Mutating a minibinder against a Mucilaginibacter sorting domain protein

The target was the secretion system C-terminal sorting domain-containing protein from Mucilaginibacter, or possibly one domain of it.

Target sequence: MKNSIKLAALLMLATTGVFAATPAKTTEPAKDEITVQSSAKNLLVGVSIQKETAGRAYVTFYDNNHNQVMTDFLPKNASVEKVYNLAELPYGTYTMAVASNKQVITKQIQVYKEFGKKTYVFLQ

Starting minibinder: MENEEEEEKFFSKKFFEILKKQFQKLFKELKKLIMEEEDDEIVDKLEEIFQDLQELYFYFYRKYKKLQ

This is the structural model for those sequences.
Amino acid sequence: MKNSIKLAALLMLATTGVFAATPAKTTEPAKDEITVQSSAKNLLVGVSIQKETAGRAYVTFYDNNHNQVMTDFLPKNASVEKVYNLAELPYGTYTMAVASNKQVITKQIQVYKEFGKKTYVFLQ
Amino acid sequence: MENEEEEEKFFSKKFFEILKKQFQKLFKELKKLIMEEEDDEIVDKLEEIFQDLQELYFYFYRKYKKLQ
């Protein structure tokens, strides 16, 4: 027995009768859906979070020295769509971390000059 | 000597780099507090403070870039 949380969960299952025709385990039934979209021509990054569970969410951009460039704390009880403008970023490599509850997606971003214009690309 | 660059140099690169370092330390510590705090009301206030400081930093950053 590892901790009191598992014991409490067992007792709740015994008292609720939830087991009748219960499907196979669904440990984290709904995960938030995080989608990242690029619009390199306009130097915009789109982030969409479809919230299944209320909880903390944020977007953080880091430079290649792991310094925080910007953090945007997001509503914890609503799905969101955000657009971030990269026009002010100096040329270089950045990491965008999108976190919602226990889910984290990271994207590496290269901001560079192509045909005389600032643009970016996702690395992986 | 008169130095017409004096007002334009108040926001020097050296001064801005020091400012940037101090804000980075502040953002790191404040984010740590936000992530460790369990009281949602306290978290909300800390996030407001973080956002205000971030807006202040961007104001300084843009002012510095405009003078360059």
């Amino acid at each position: 027995m590892k901790n009191s949380i598992k014991l409490a969960a067992l007792l709740m299952l015994a008292t609720t009768g939830v087991f009748a025709a219960t499907p196979a385990k669904t440990t984290e039934p709904a995960k938030d859906e995080i989608t990242v979209q690029s619009s390199a021509k306009n130097l915009l990054v789109g982030v969409s979070i479809q919230k299944e569970t209320a909880g903390r969410a944020y977007v953080t951009f880091y430079d290649n020295n792991h310094n925080q460039v910007m953090t945007d704390f997001l509503p914890k009880n609503a799905s969101v769509e955000k657009v971030y403008n990269l026009a002010e970023l100096p040329y270089g490599t950045y990491t965008m971390a999108v976190a919602s509850n226990k889910q984290v997606i990271t994207k590496q971003i290269q901001v560079y000059k192509e045909f005389g214009k600032k643009t970016y690309v996702f690395l992986q | 000597m008169e130095n017409e660059e004096e007002e334009e140099k108040f926001f020097s690169k050296k001064f801005f780099e020091i400012l940037k370092k101090q804000f980075q330390k502040l953002f790191k510590e404040l984010k740590k507090l936000i992530m460790e705090e369990e009281d949602d009301e306290i978290v909300d206030k800390l996030e407001e403070i973080f956002q205000d400081l971030q807006e202040l930093y961007f104001y300084f950053y843009r002012k510095y870039k405009k003078l360059q």

Every structure and binding effect here was computed rather than measured.

1. Relative to the starting design, D40E+F50R made the predicted interaction with the target far weaker. On binder helix 2, D40 had formed a salt bridge with target K76, and F50 had rested against target Q68, T71 and F73. The variant could not be placed reliably. D40E kept its charge, so I suspect the charged arginine in a largely nonpolar contact, but the mutations were not tested separately.

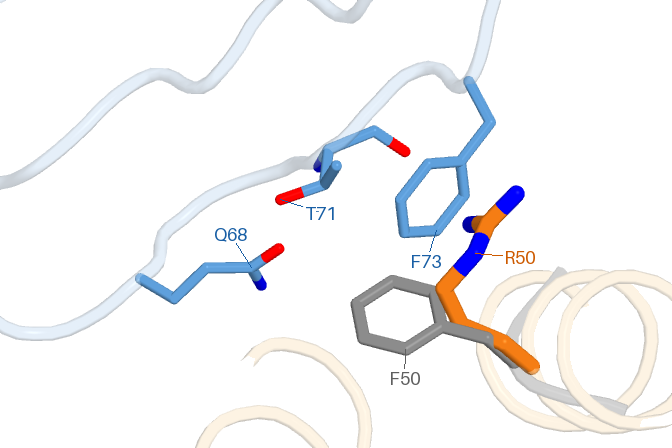
F50R overlaid on the earlier pose, with the old side chain gray, the new one orange, and target Q68, T71 and F73 blue. Each close-up shows one of several predicted models, with close polar atoms joined by dashes; only those that persist from model to model count as bonds in the text.

2. K31R+Q54L weakened predicted affinity for the target. K31, on helix 1, had lain against target Y58 and hydrogen bonded to target T60 and Y62. Q54, on helix 2, had touched target M70 and T71 and bonded to the latter's backbone. Leucine's side chain cannot make that bond, a plausible cost, though no dependable pose emerged to check. The starting design remained the current lead.

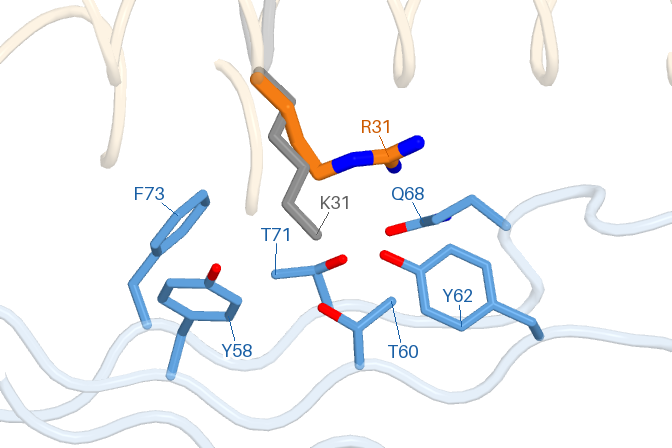
K31R overlaid on the earlier pose, near target Y58, T60, Y62 and F73.

3. For E47W+R62H, the predicted outcome was a large loss of affinity. Both positions are on helix 2, where E47 had leaned on target F73 and R62 had made a salt bridge with target E88. The new binding mode was uncertain. Histidine, shorter and mostly neutral, would be a poor substitute in that bridge, and tryptophan may have been too bulky.

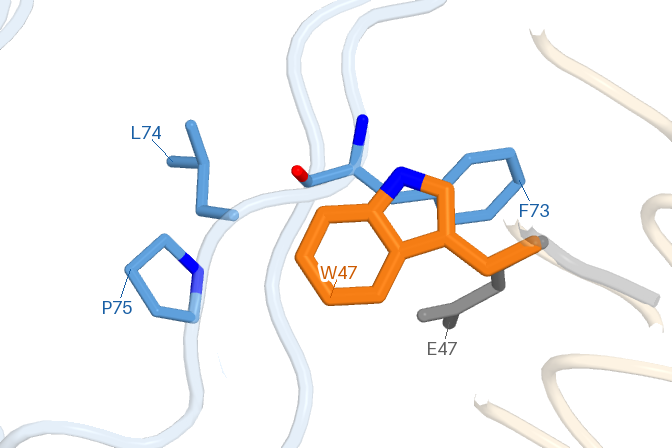
E47W with target F73, L74 and P75.

4. If I had to sum up the prediction for K20Q+K31H in a word, it'd be better. Position 20, on helix 1, had no consistent target contact before or after. H31 gave up lysine's hydrogen bonds but touched target F73 as well as Y58, and binder M35 gained contact with target R56. A compact ring may suit those two aromatics, although K31H was never tested alone. This variant became the current lead.

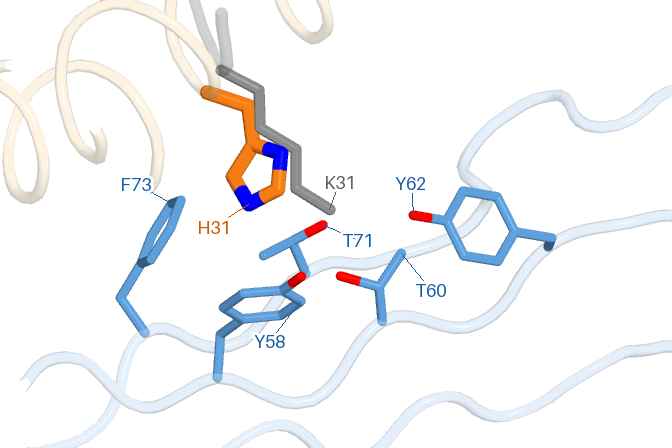
K31H with target Y58, T60, Y62, T71 and F73.

5. With H31I+E47F on the binder, predicted affinity decreased relative to the current lead. I31 kept target F73 but lost target Y58, while F47 touched target F73 as glutamate had. The binder shifted, bringing its Q20 to target N67 and its F58 to target V69 and E88. Those additions apparently did not compensate, perhaps because the lost tyrosine contact mattered more.

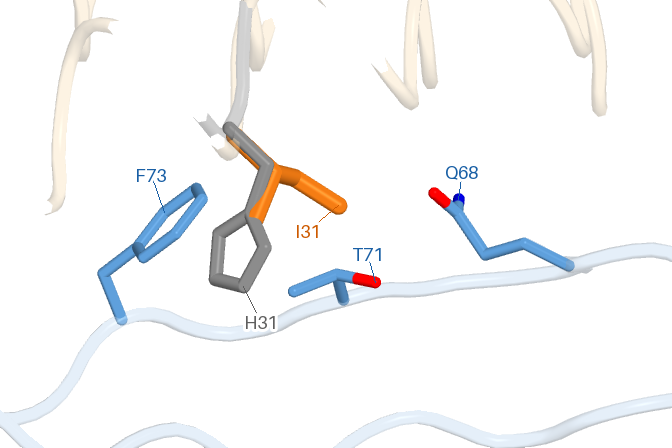
H31I with target Q68, T71 and F73, the old binder overlaid on the new pose.

6. Relative to the current lead, F27N+Q54H made the modelled interaction weaker. On helix 1, F27 had rested against target Q68, and N27 hydrogen bonded to it instead. H54 retained the bond to the target T71 backbone and contact with target M70. The pose moved, adding contacts elsewhere but separating binder V43 from target R56. A hydrogen bond, which competes with water, may have been a poor trade for the phenyl ring's surface.

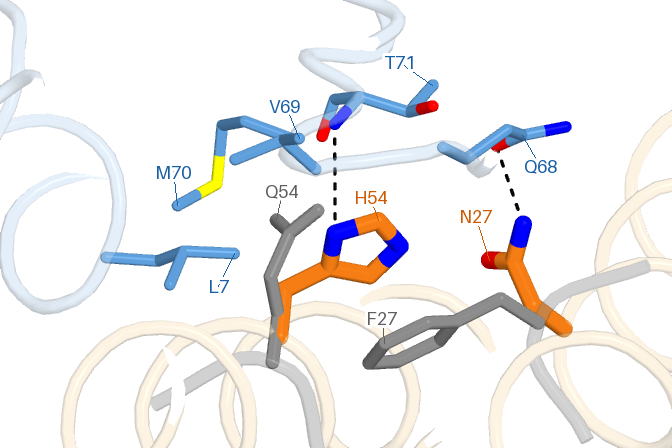
Q54H and F27N with target Q68, V69, M70 and T71.

7. F27Y+E37S weakened computed affinity for the target. Y27 still lay against target Q68, so the contacts showed no cost from its added hydroxyl. In the binder's loop, E37 had made a backbone hydrogen bond to target R56, whereas S37 made no lasting contact. Serine has the same backbone atoms, so any harm there may have come from altered loop shape or the loss of negative charge near an arginine.

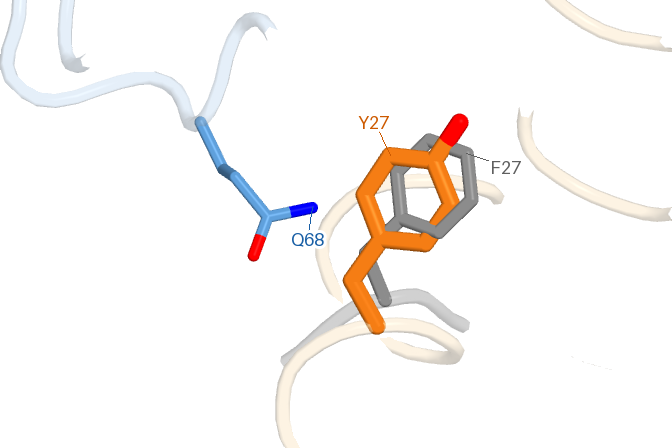
F27Y with target Q68.

8. For E47Y+Q54V, the predicted outcome was a large loss of affinity. E47 had touched target F73, and Q54 had touched target M70 and bonded to the target T71 backbone. No trustworthy pose was found for the variant. Valine cannot supply that bond and is a poor helix former, while tyrosine was another aromatic at position 47 in a losing pair. Either could have hurt.

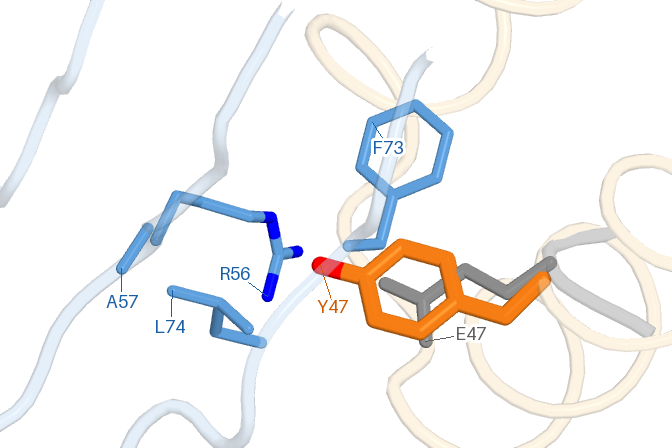
E47Y overlaid on the earlier pose, near target R56, A57, F73 and L74.

9. Summed up briefly, the prediction for Q24S+F27H was far worse. Q24, on helix 1, had touched target N67 and Q68 and hydrogen bonded to the latter's backbone. The shorter S24 reached only target N67, bonding there instead, and H27 merely grazed target Q68. Binder F58 picked up target V69, but both mutations loosened the hold on target Q68, which probably explains the drop.

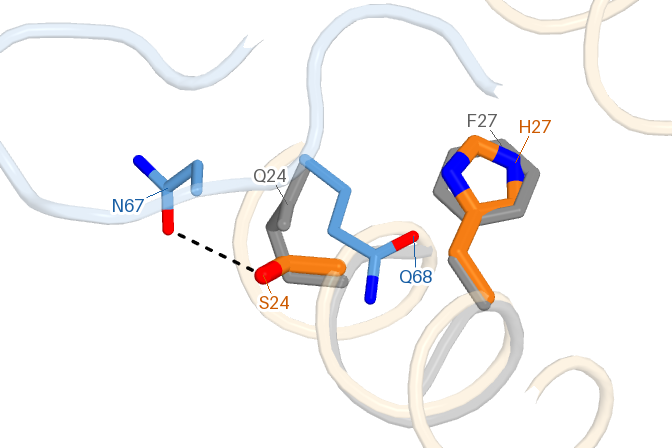
Q24S and F27H with target N67 and Q68, the old binder overlaid on the new pose.

10. With F27W+F50M on the binder, predicted affinity fell far below that of the current lead. F27 had covered target Q68, and F50 had covered target T71 and F73. The new complex was too uncertain to read contacts from. Tryptophan may have crowded position 27, or flexible methionine may have been a poor replacement for a flat ring at 50.

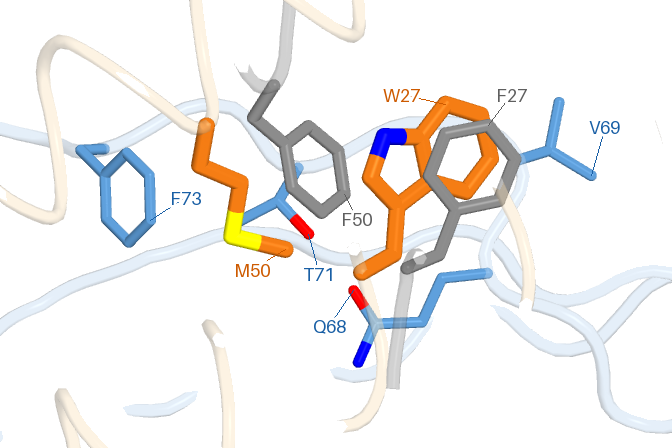
F50M and F27W with target Q68, V69, T71 and F73.

11. Relative to the current lead, E37L+Q54R made the predicted interaction far weaker. E37 had bonded through its backbone to target R56, and Q54 to the backbone of target T71, but the variant found no convincing placement. Arginine may be too long and too costly to bury against that target strand, while leucine removed a loop charge near target R56.

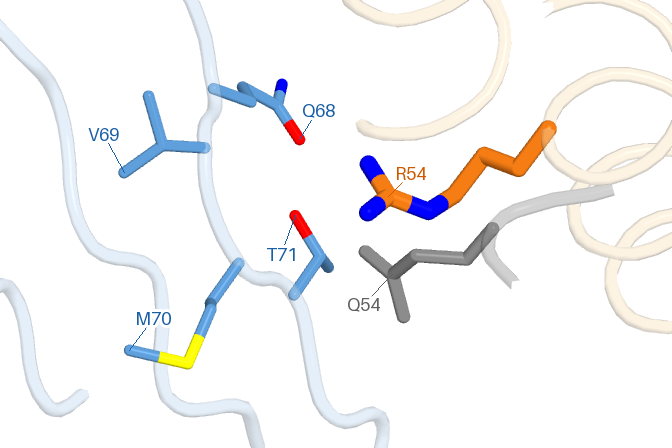
Q54R with target Q68, V69, M70 and T71.

12. F27Y+M35E lowered expected affinity for the target. Y27 again kept contact with target Q68. M35, on helix 1, had nestled against target R56 and Y58, while E35 held neither, despite a charge complementary to the arginine. That suggests the site favors nonpolar packing, though F27Y was also in the losing pair of trial 7 and could share the blame.

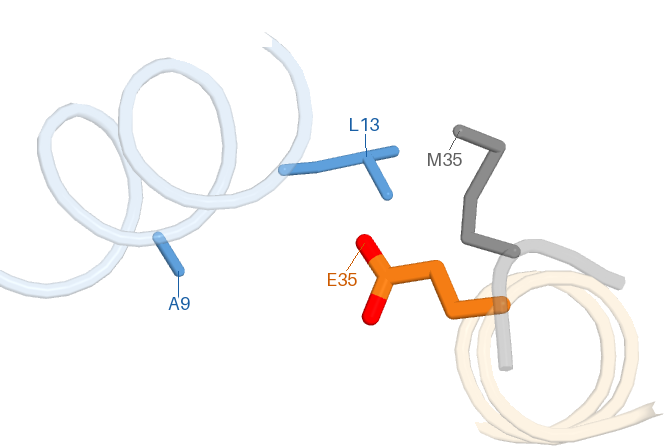
M35E with target A9 and L13, the old binder overlaid on the new pose.

13. For H31N+M35L, the predicted outcome was a loss of affinity. N31 left target Y58 and F73 and only brushed target R56, and L35 lost methionine's contacts with target R56 and Y58. The salt bridge to target K76 passed from binder D40 to D44. Since leucine is also nonpolar, methionine's reach and flexibility may matter, as may the ring at 31.

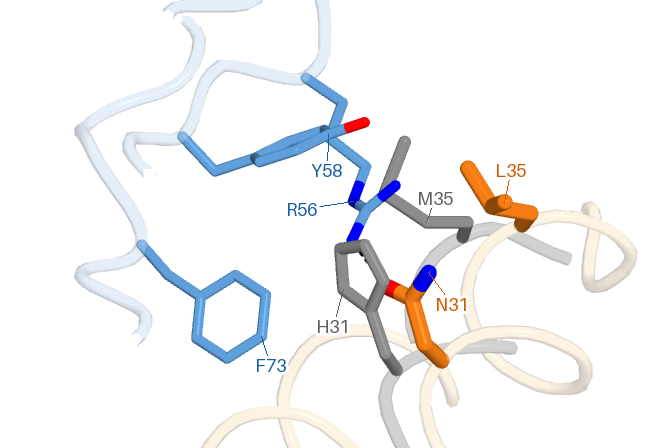
H31N and M35L with target R56, Y58 and F73.

14. In a word, the prediction for Q24S+M35Y was worse. S24 touched target N67 but lost target Q68, including the backbone bond. Y35 kept target Y58 without target R56, and binder H31 came away from target F73. Binder Y61 gained a hydrogen bond to the target E88 backbone, seemingly too little to offset the losses along helix 1. The trial 4 variant remained the current lead.

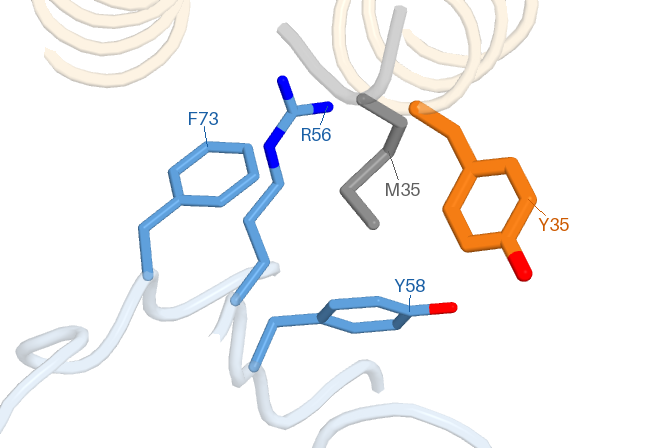
M35Y with target R56, Y58 and F73.

15. With V43S+F50W on the binder, predicted affinity increased greatly relative to the current lead. On helix 2, W50 kept target T71 and F73 and also reached target Q68, while S43 only skimmed target R56, which valine had pressed against. The pose shifted: binder E47 formed a salt bridge with target R56, binder M35 met target F73, and binder Q20 met target N67. The broad indole plausibly covered this patch better, though the smaller serine may have allowed the shift. Both mutations were carried forward.

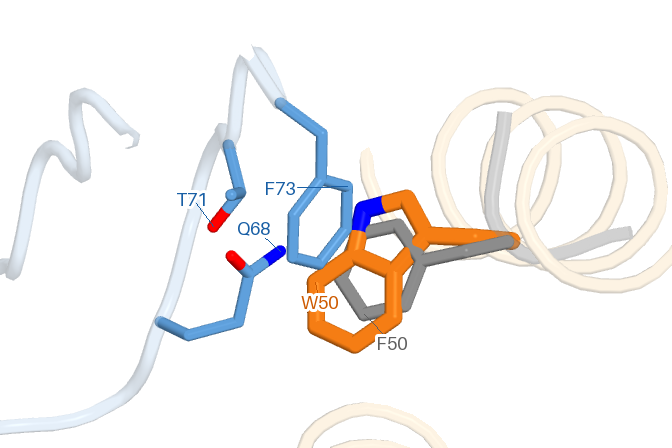
F50W with target Q68, T71 and F73.

16. Relative to the current lead, E47I+Q54N made the predicted interaction stronger. I47 gave up the salt bridge but lay against target R56 and F73. N54 lost glutamine's packing against target M70 and T71, kept its hydrogen bonds to target Q68 and the T71 backbone, and added one to the target V69 backbone. An amide both donates and accepts hydrogen bonds, and the shorter one may fit this strand better, although its effect cannot be separated from isoleucine's. This became the current lead.

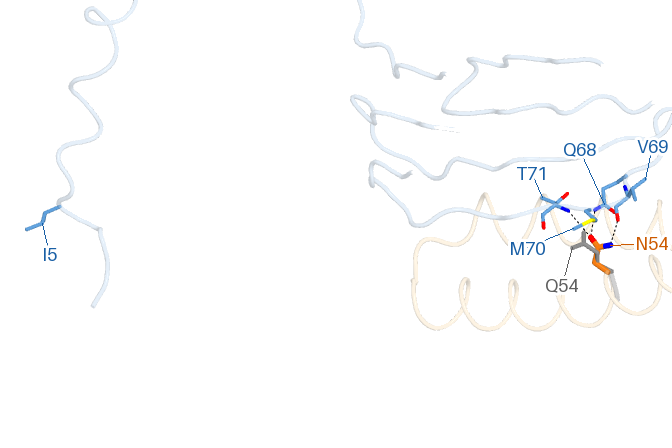
Q54N with target Q68, V69, M70 and T71.

17. N54L+K65E greatly weakened predicted affinity for the target. N54 had hydrogen bonded to target Q68, V69 and T71, and K65, near the end of helix 2, had touched target P90. No reliable pose emerged, as with leucine at 54 in trial 2. Losing the amide is a likely cause, but the charge reversal at 65 may have contributed.

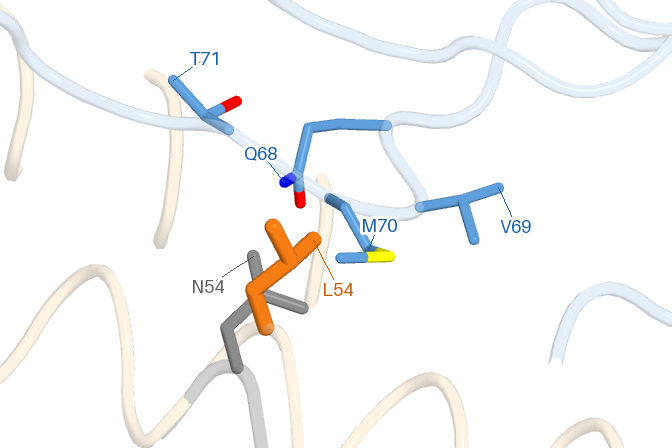
N54L overlaid on the earlier pose, near target Q68, V69, M70 and T71.

The best design overall came from trial 16 and carried K20Q+K31H+V43S+E47I+F50W+Q54N. It was predicted to bind far better than the start, with a confidently modelled interface.

Final sequence: MENEEEEEKFFSKKFFEILQKQFQKLFKELHKLIMEEEDDEISDKLIEIWQDLNELYFYFYRKYKKLQ

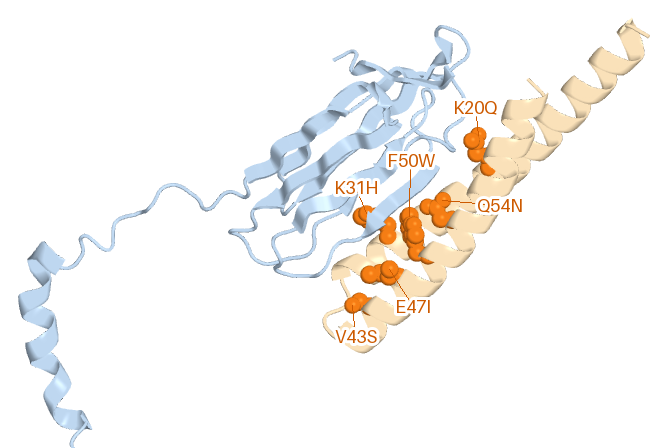
The final complex, with the target pale blue, the binder pale orange, and side chains that differ from the start as orange spheres.

The predictions favor a binder that covers the target's Y58 and F73 while hydrogen bonding to its backbone at Q68, V69 and T71. Mutations always came in pairs, so individual preferences are inferences. On binder helix 2, that means a broad aromatic at 50, a short amide at 54, a medium-sized nonpolar residue at 47 and a small polar one at 43, where serine ultimately bonded to target R56. On helix 1, it means glutamines at 20 and 24 facing target N67 and Q68, phenylalanine at 27, and H31, I34 and M35 against the target's aromatic patch.

Around that core, the favored design paired binder D40 with target K76 and binder R62 with target E88, while binder F58, Y61 and K65 covered the target surface around V69, M70 and P90. The predictions argue against aromatics at 47, arginine or methionine at 50, serine at 24, and replacing F27, H31, M35 or E37. They also disfavor giving up the amide at 54, since every variant that did so was predicted to bind more weakly.